Engineer: The target is a cytoskeleton assembly control protein from Rhodopirellula europaea, possibly one domain of it, and the binder is a 92-residue minibinder.
Target sequence: MTEKKVAKSVDVLDSTKTRTWIDNTGNWGTDGRLVEVRENEIQILKTNGRTCTVPMERLSEADRAYVDSIRAQVSELLFAMASVD
Starting binder: SRRLMRRIRRLIRENKKSPTLRFSLQILRMATRNLLKNAKSMSKKRVAKVARNIIRWAEKQIRKARKNYPENYEDYVETLEADLARQRRLLQ

Modelled complex:
Amino acid sequence: MTEKKVAKSVDVLDSTKTRTWIDNTGNWGTDGRLVEVRENEIQILKTNGRTCTVPMERLSEADRAYVDSIRAQVSELLFAMASVD
Amino acid sequence: SRRLMRRIRRLIRENKKSPTLRFSLQILRMATRNLLKNAKSMSKKRVAKVARNIIRWAEKQIRKARKNYPENYEDYVETLEADLARQRRLLQ
């Protein structure tokens, strides 16, 4: 019996490429990639090699929407793993 | 010489922080935690099927890491082996 599809590809590597992050005031920004998502904060690996932790409430609207799209991708992956029929 | 050694140690630390390994490991831990949390309300057959799906996904991530990020492969394998041991306990 063929195993239920593995065709679903959650391409986390492509979805989490380096991008510009801007806070909700517009006065802080950095270039980096998302490396961890927590309930109320994220971690960004900056291009200078350092990691910073940013509360979700400090993100610009666009950056918050991006993180929420990543949460949705992860949730979909977790749901697919738990699907047994 | 001392400056060079400091640079080398810094580069090693920075390379061990590969974003690919960290996020993939986070997803694996989330999936395992969810299965353990829900296992008491699931049949043993269903627990085994979900565990196999998680293992299959993790094995795919190992193949990706070996191919695309070879310097971080060993950390991922160690984590996977620990989670597989946990899965095997659930299947007993």
What does the target's site look like?

Analyst: It has three parts. A strand surface offers V35 and V37 beside polar E36 and Q43, helices offer I70, V74, L77, L78 and M81, and the loop and turn around V12 and L13 lie between them. The starting binder covers these with its helices 2 and 3. Every pose and every effect on binding here comes from a structure prediction model scoring the interface, not from a laboratory.

Engineer: The first design carries E14Q/N34Y/V50I/R56K. In the starting binder, V50 on helix 3 packs against the target's A82, N34 on helix 2 grazes L78, and E14 and R56 have no steady contact. What happens?

Analyst: Predicted affinity falls sharply, so the starting binder remains the parent. The model finds no placement it trusts, which leaves no new contacts to read and no way to single out one mutation.

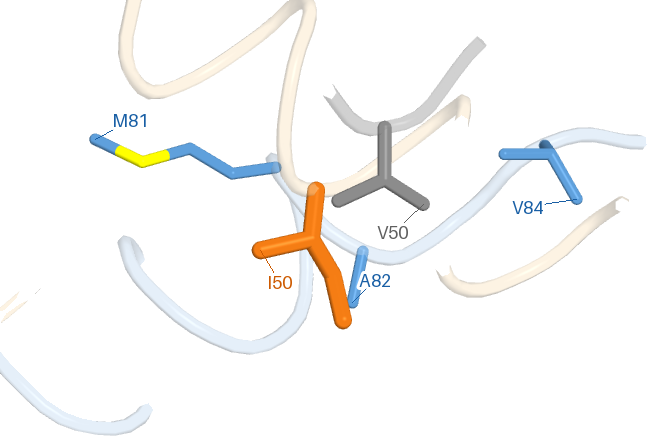
Close-up of V50I, laid onto the earlier design's pose, with the old side chain gray, the new one orange and target residues M81, A82 and V84 blue. Dashes in these pictures mark polar contacts in a single prediction; only those that persist from model to model count as bonds in the text.

Engineer: Next is T20E/R46K/V47A/V77D. On the parent, T20 on helix 2 lightly touches the target's L13, R46 on helix 3 packs on V84, and V47 and V77 make no steady contact.

Analyst: Predicted affinity rises, and this design becomes the parent. E20 now sits lightly against D14, S15 and R33, while K46 keeps the V84 contact. N53 loses a hydrogen bond to the backbone of S83. E20's charge may suit R33, but the four mutations can't be separated.

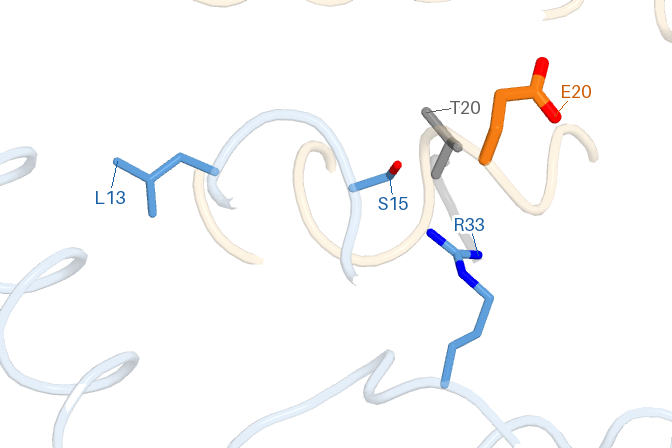
Close-up of T20E with target residues L13, S15 and R33.

Engineer: Now R22Q/K49R/Q61T/Y69W. R22, on helix 2, packs on the target's V35 and hydrogen-bonds to Q43. K49 packs on V84, Q61 grazes L13, and loop residue Y69 grazes S15.

Analyst: Here predicted affinity falls sharply, and the parent stays. The pose shifts: Q22 only brushes V35 and E36, R49 still packs on V84, T61 packs on D14, and W69 grazes R33. New contacts elsewhere, such as W57 on V10, don't compensate. Q22's shorter side chain may grip V35 too weakly, though three other mutations came with it.

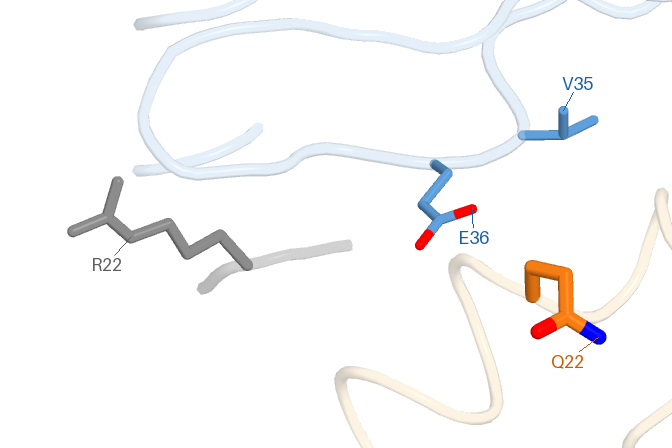
Close-up of R22Q, the old binder laid onto the new pose, with target residues V35 and E36.

Engineer: What about R22H/M30F/K49Q/N53G? R22 does the same job as before. M30 on helix 2 packs on the target's V74 and L78, K49 on V84, and N53 on M81, whose backbone it also hydrogen-bonds.

Analyst: Predicted affinity again falls sharply, with no trustworthy pose, so the parent is kept. One likely contributor is G53, which has no side chain to replace N53's hydrogen bond. The other three mutations could matter as much.

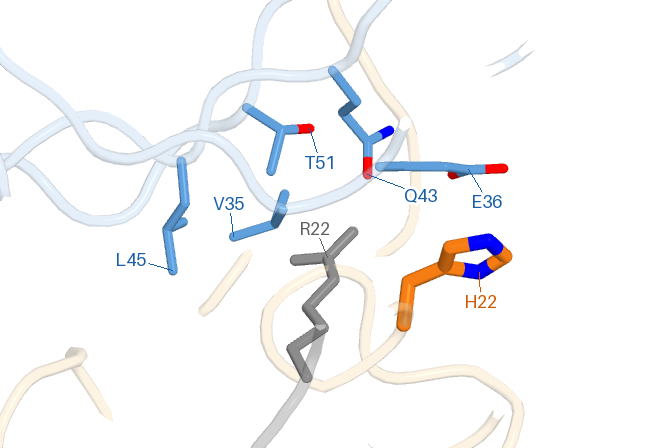
Close-up of R22H with target residues V35, E36, Q43, L45 and T51.

Engineer: Then Q26E/V50T. Q26, on helix 2, packs on the target's E36 and hydrogen-bonds to the backbone of V37. V50 packs on A82 and V84.

Analyst: This one loses ground: predicted affinity falls, and the parent stands. E26 sits close to E36, and T50 only skims M81, A82 and V84. Repulsion between the two acids probably contributes, although the weaker contact at 50 may too.

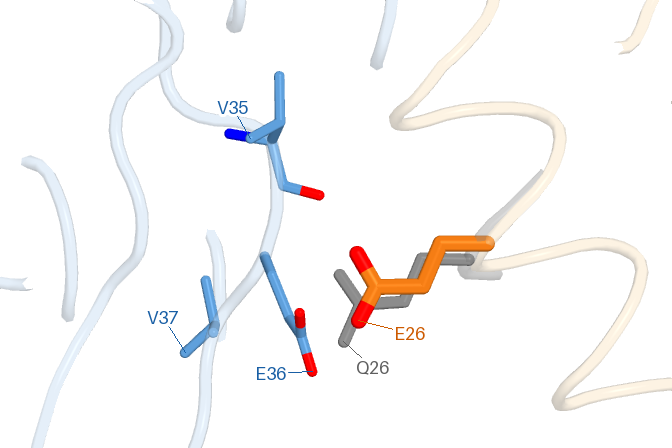
Close-up of Q26E with target residues V35, E36 and V37.

Engineer: The next design is P19N/F23Y/Q26R/K46Y. F23, mid-helix 2, packs on the target's T16, V35, V37, I70 and V74. Q26 works as before, P19 grazes R33 and L45, and K46 packs on V84.

Analyst: Predicted affinity falls sharply and the parent remains. The model can't place this design with confidence. R26 would carry a charge opposite to E36's, so simple attraction there doesn't account for the result, and no single mutation can be blamed.

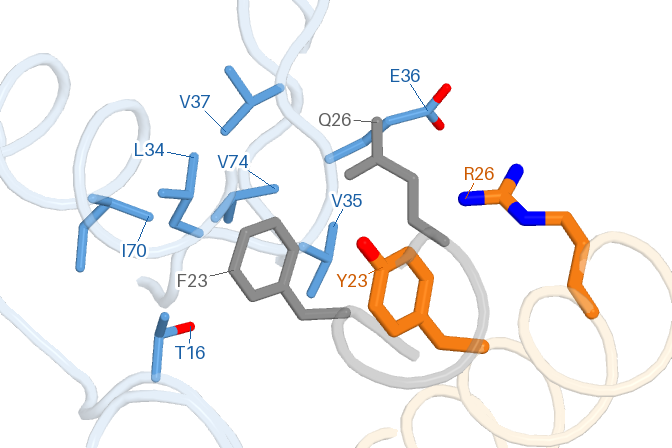
Close-up of F23Y and Q26R, laid onto the earlier design's pose, with target residues T16, L34, V35, E36, V37, I70 and V74.

Engineer: R22L comes alone. R22 still packs on the target's V35 and hydrogen-bonds to Q43.

Analyst: Predicted affinity hardly changes, so the parent is retained. L22 gives up the hydrogen bond but still packs on V35. That greasy contact may make up for the lost polar one.

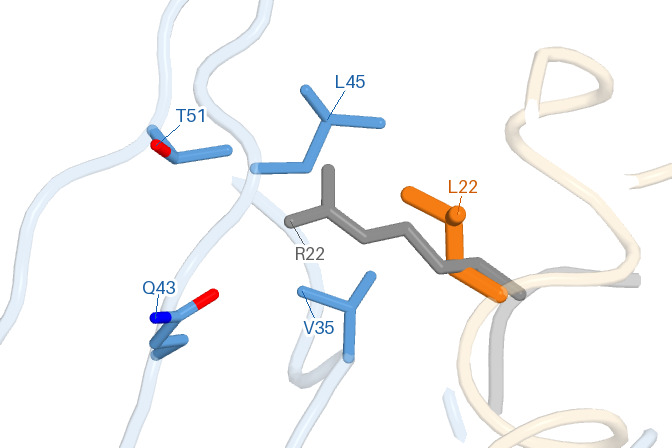
Close-up of R22L with target residues V35, Q43, L45 and T51.

Engineer: And S24P/S41K? S24, on helix 2, hydrogen-bonds to the backbone of the target's D14, while S41 touches nothing steadily.

Analyst: With this pair, predicted affinity rises, and the design becomes the new parent. P24 loses the hydrogen bond and only grazes L13, and K41 stays clear of the target. The contacts listed don't explain the gain.

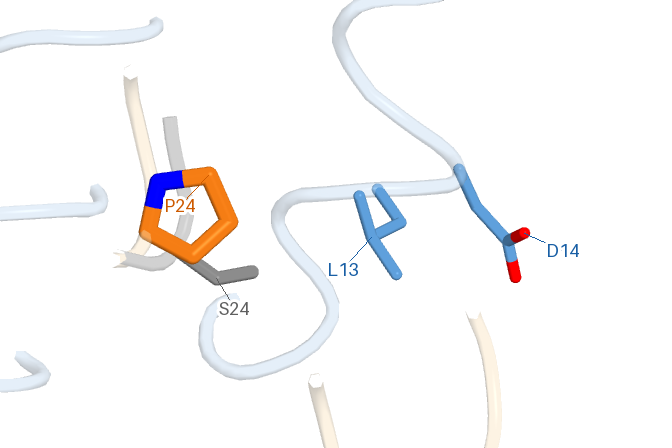
Close-up of S24P with target residues L13 and D14.

Engineer: Now R22V/A65W. In this parent, R22 packs on the target's V35 and hydrogen-bonds to both Q43 and T51. A65, on helix 3, barely meets L13.

Analyst: Predicted affinity falls sharply, and the parent holds. V22 packs on E36 instead of V35, W65 packs on L13 and R33, and the pose shifts. P70 and Y73 gain contacts with L45, and N72 hydrogen-bonds to the backbone of T47, without rescuing the design. W65's bulk may be what displaces the binder, but V22 changed too.

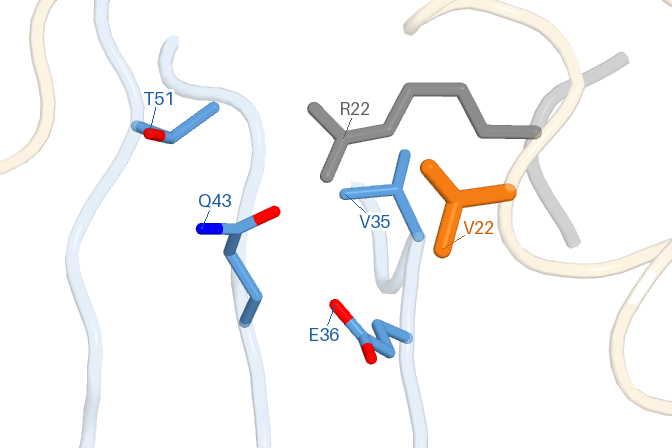
Close-up of R22V with target residues V35, E36, Q43 and T51.

Engineer: F23W, by itself. F23 packs on the target's V12, T16, V35, V37, I70 and V74, and its backbone pairs with that of V35.

Analyst: That single mutation makes predicted affinity fall sharply, so the parent stays. W23 still covers most of the pocket and adds E36, but loses V12 and the backbone pairing. K64's salt bridge with D14 disappears as well. The larger ring system probably fits this space poorly.

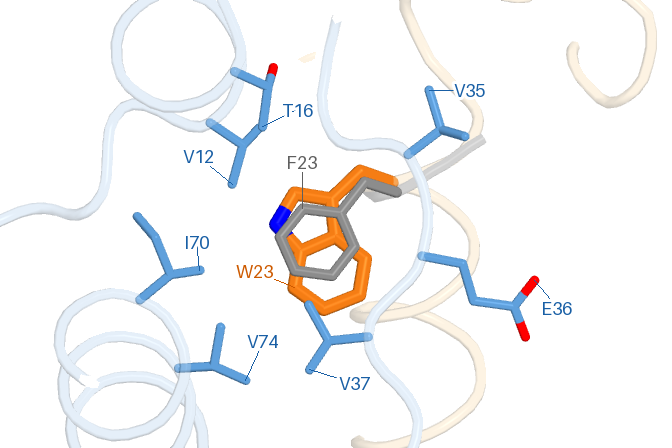
Close-up of F23W with target residues V12, T16, V35, E36, V37, I70 and V74.

Engineer: Next, E20L/M30R/A31S/K64H. E20 grazes the target's L13 and R33, M30 packs on L78, and A31 skims L78 and M81. K64, on helix 3, packs on D11 and L13 and forms salt bridges with D11 and D14.

Analyst: Predicted affinity is essentially level, and the parent is unchanged. L20 packs on L13 and R33, R30 still packs on L78, S31 keeps its light contacts, and H64 keeps a hydrogen bond to D11. Gains and losses may simply balance, as W57 picks up V12 while N53 no longer packs on M81.

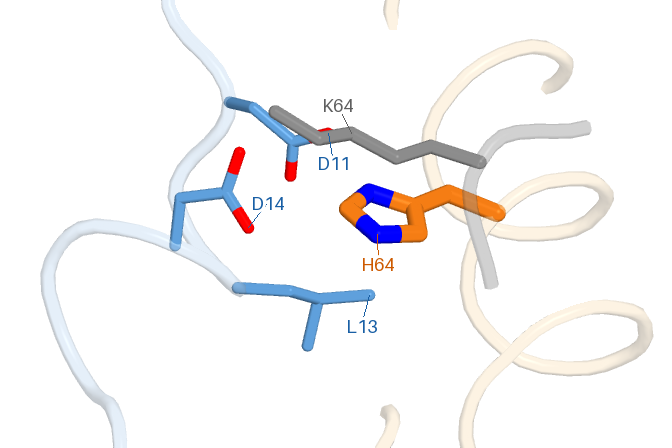
Close-up of K64H with target residues D11, L13 and D14.

Engineer: E20K/F23Y/I54V/Y69E follows. E20 and F23 sit as described, I54 on helix 3 packs on the target's M81, and Y69 hydrogen-bonds to R33.

Analyst: Predicted affinity stays about where it was, so the parent carries on. Y23 keeps the backbone pairing and every packing contact except V12. V54 still packs on M81, K20 touches lightly, and E69 loses its contact. Y23 is close to phenylalanine in size and still aromatic, which may be why it is tolerated here.

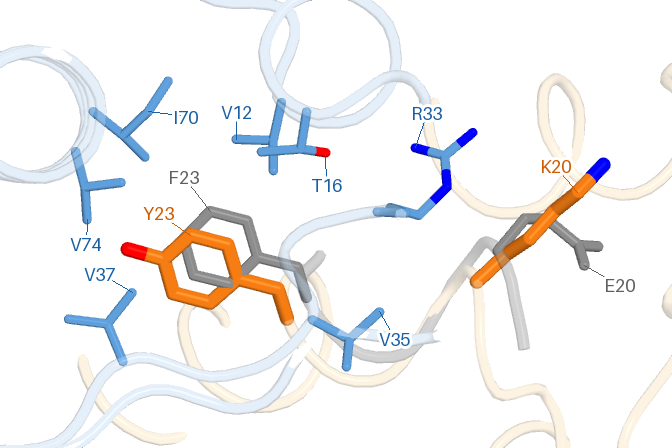
Close-up of F23Y and E20K with target residues V12, T16, R33, V35, V37, I70 and V74.

Engineer: Then I27A/A31V/W57L/K64N. I27, on helix 2, packs on the target's V12, V74 and L77, and W57, on helix 3, packs on L77 and M81. A31 and K64 are as before.

Analyst: Predicted affinity falls sharply, and the parent is kept. A27 packs only on L13, L57 only on M81, and N64 merely grazes D14, though V31 now packs on L78 and M81. The pose shifts, and R22 no longer packs on V35. Lost hydrophobic bulk at 27 and 57 is a likely factor, but not an isolated one.

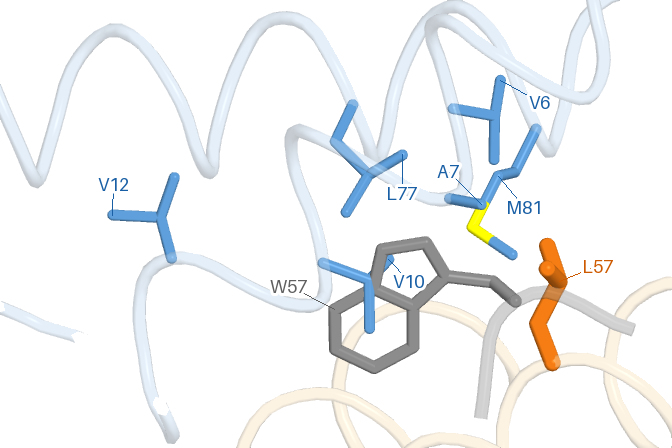
Close-up of W57L with target residues V6, A7, V10, V12, L77 and M81.

Engineer: E20R alone? E20 only skims the target's L13 and R33.

Analyst: Predicted affinity shows no real change, and the parent stays. The backbone of R20 hydrogen-bonds to R33, and Y69 packs there too, while R22 loses T51. The side chain at 20 probably matters little because its contacts are so light.

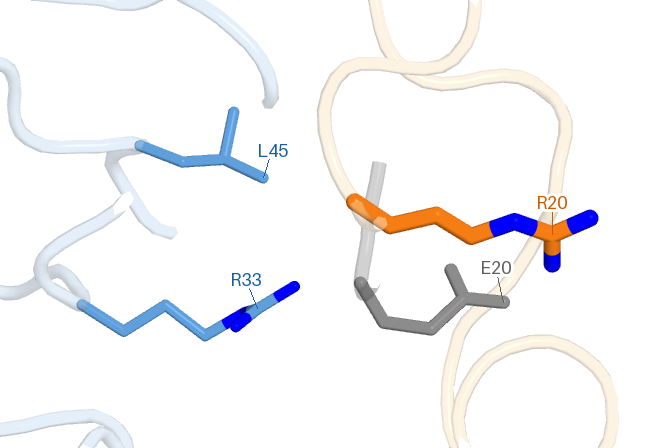
Close-up of E20R with target residues R33 and L45.

Engineer: A65G, also alone. A65 lightly touches the target's L13.

Analyst: Predicted affinity rises, and this design becomes the parent. G65 still only grazes L13, but nearby Q61 gains a hydrogen bond to L13's backbone, N72 gains one to T47's backbone, and P19 packs on L45. R22 loses T51. The smaller residue may let helix 3 settle better.

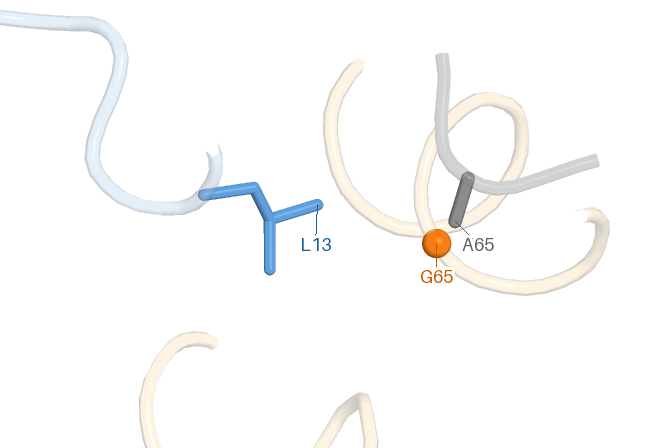
Close-up of A65G with target residue L13.

Engineer: F23L/Q26T/E78P/E81S. F23 fills its usual pocket, and Q26 hydrogen-bonds to the backbone of the target's V37. E78 forms salt bridges with the target's K46 and R50 and pairs by backbone with T51 and T53. E81, on helix 4, forms a salt bridge with R58.

Analyst: Predicted affinity falls, and the parent remains. L23 packs only on V12 and V35, T26 turns to E36, and P78 and S81 make no steady contact. Losing two acids that faced basic residues is a plausible cause, alongside the smaller side chain at 23.

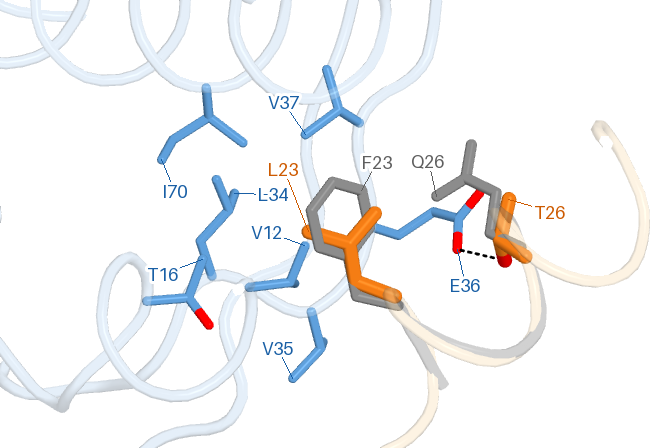
Close-up of F23L and Q26T with target residues V12, T16, L34, V35, E36, V37 and I70.

Engineer: So which design stands at the end?

Analyst: The A65G parent, which also carries T20E, S24P, S41K, R46K, V47A and V77D. Its predicted affinity is far above the starting binder's.
Best design: SRRLMRRIRRLIRENKKSPELRFPLQILRMATRNLLKNAKKMSKKKAAKVARNIIRWAEKQIRKGRKNYPENYEDYDETLEADLARQRRLLQ

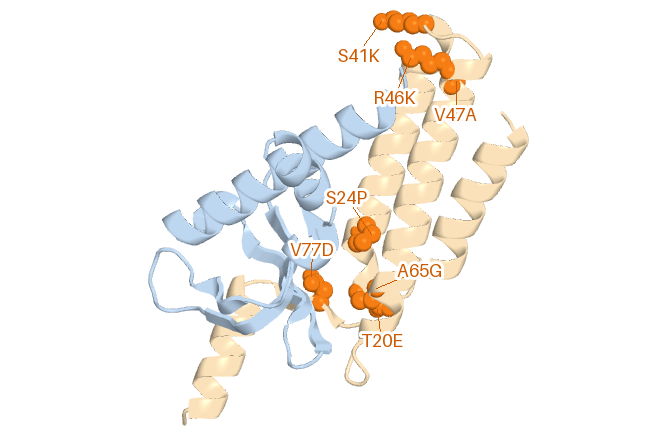
The whole final complex, with the target pale blue, the binder pale orange and the side chains that differ from the start shown as orange spheres.

Engineer: What does this target want from a binder?

Analyst: The predictions favor an aromatic side chain of the right size at 23, set among V12, V35, V37, I70 and V74. F is best supported, Y passed in one group but not another, and W alone is costly. At 22, keep a side chain that packs on V35: R and L both do.

Q26 suits the V37 backbone beside E36. E, R and T there all came in weaker designs, though never alone. Large hydrophobic residues at 27 and 57 appear to serve V12, L77 and M81, and V50 suits A82 and V84, again judged only from grouped mutations.

Keep 65 small, since G helps on its own. Place acids at 77, 78, 81 and 83 to meet the target's K46, R50 and R58 or its polar strand edge; only 78 and 81 were tested in contact, and together. Position 20 is permissive.

Avoid an acid beside E36, oversized rings at 23, and trading away several anchors at once.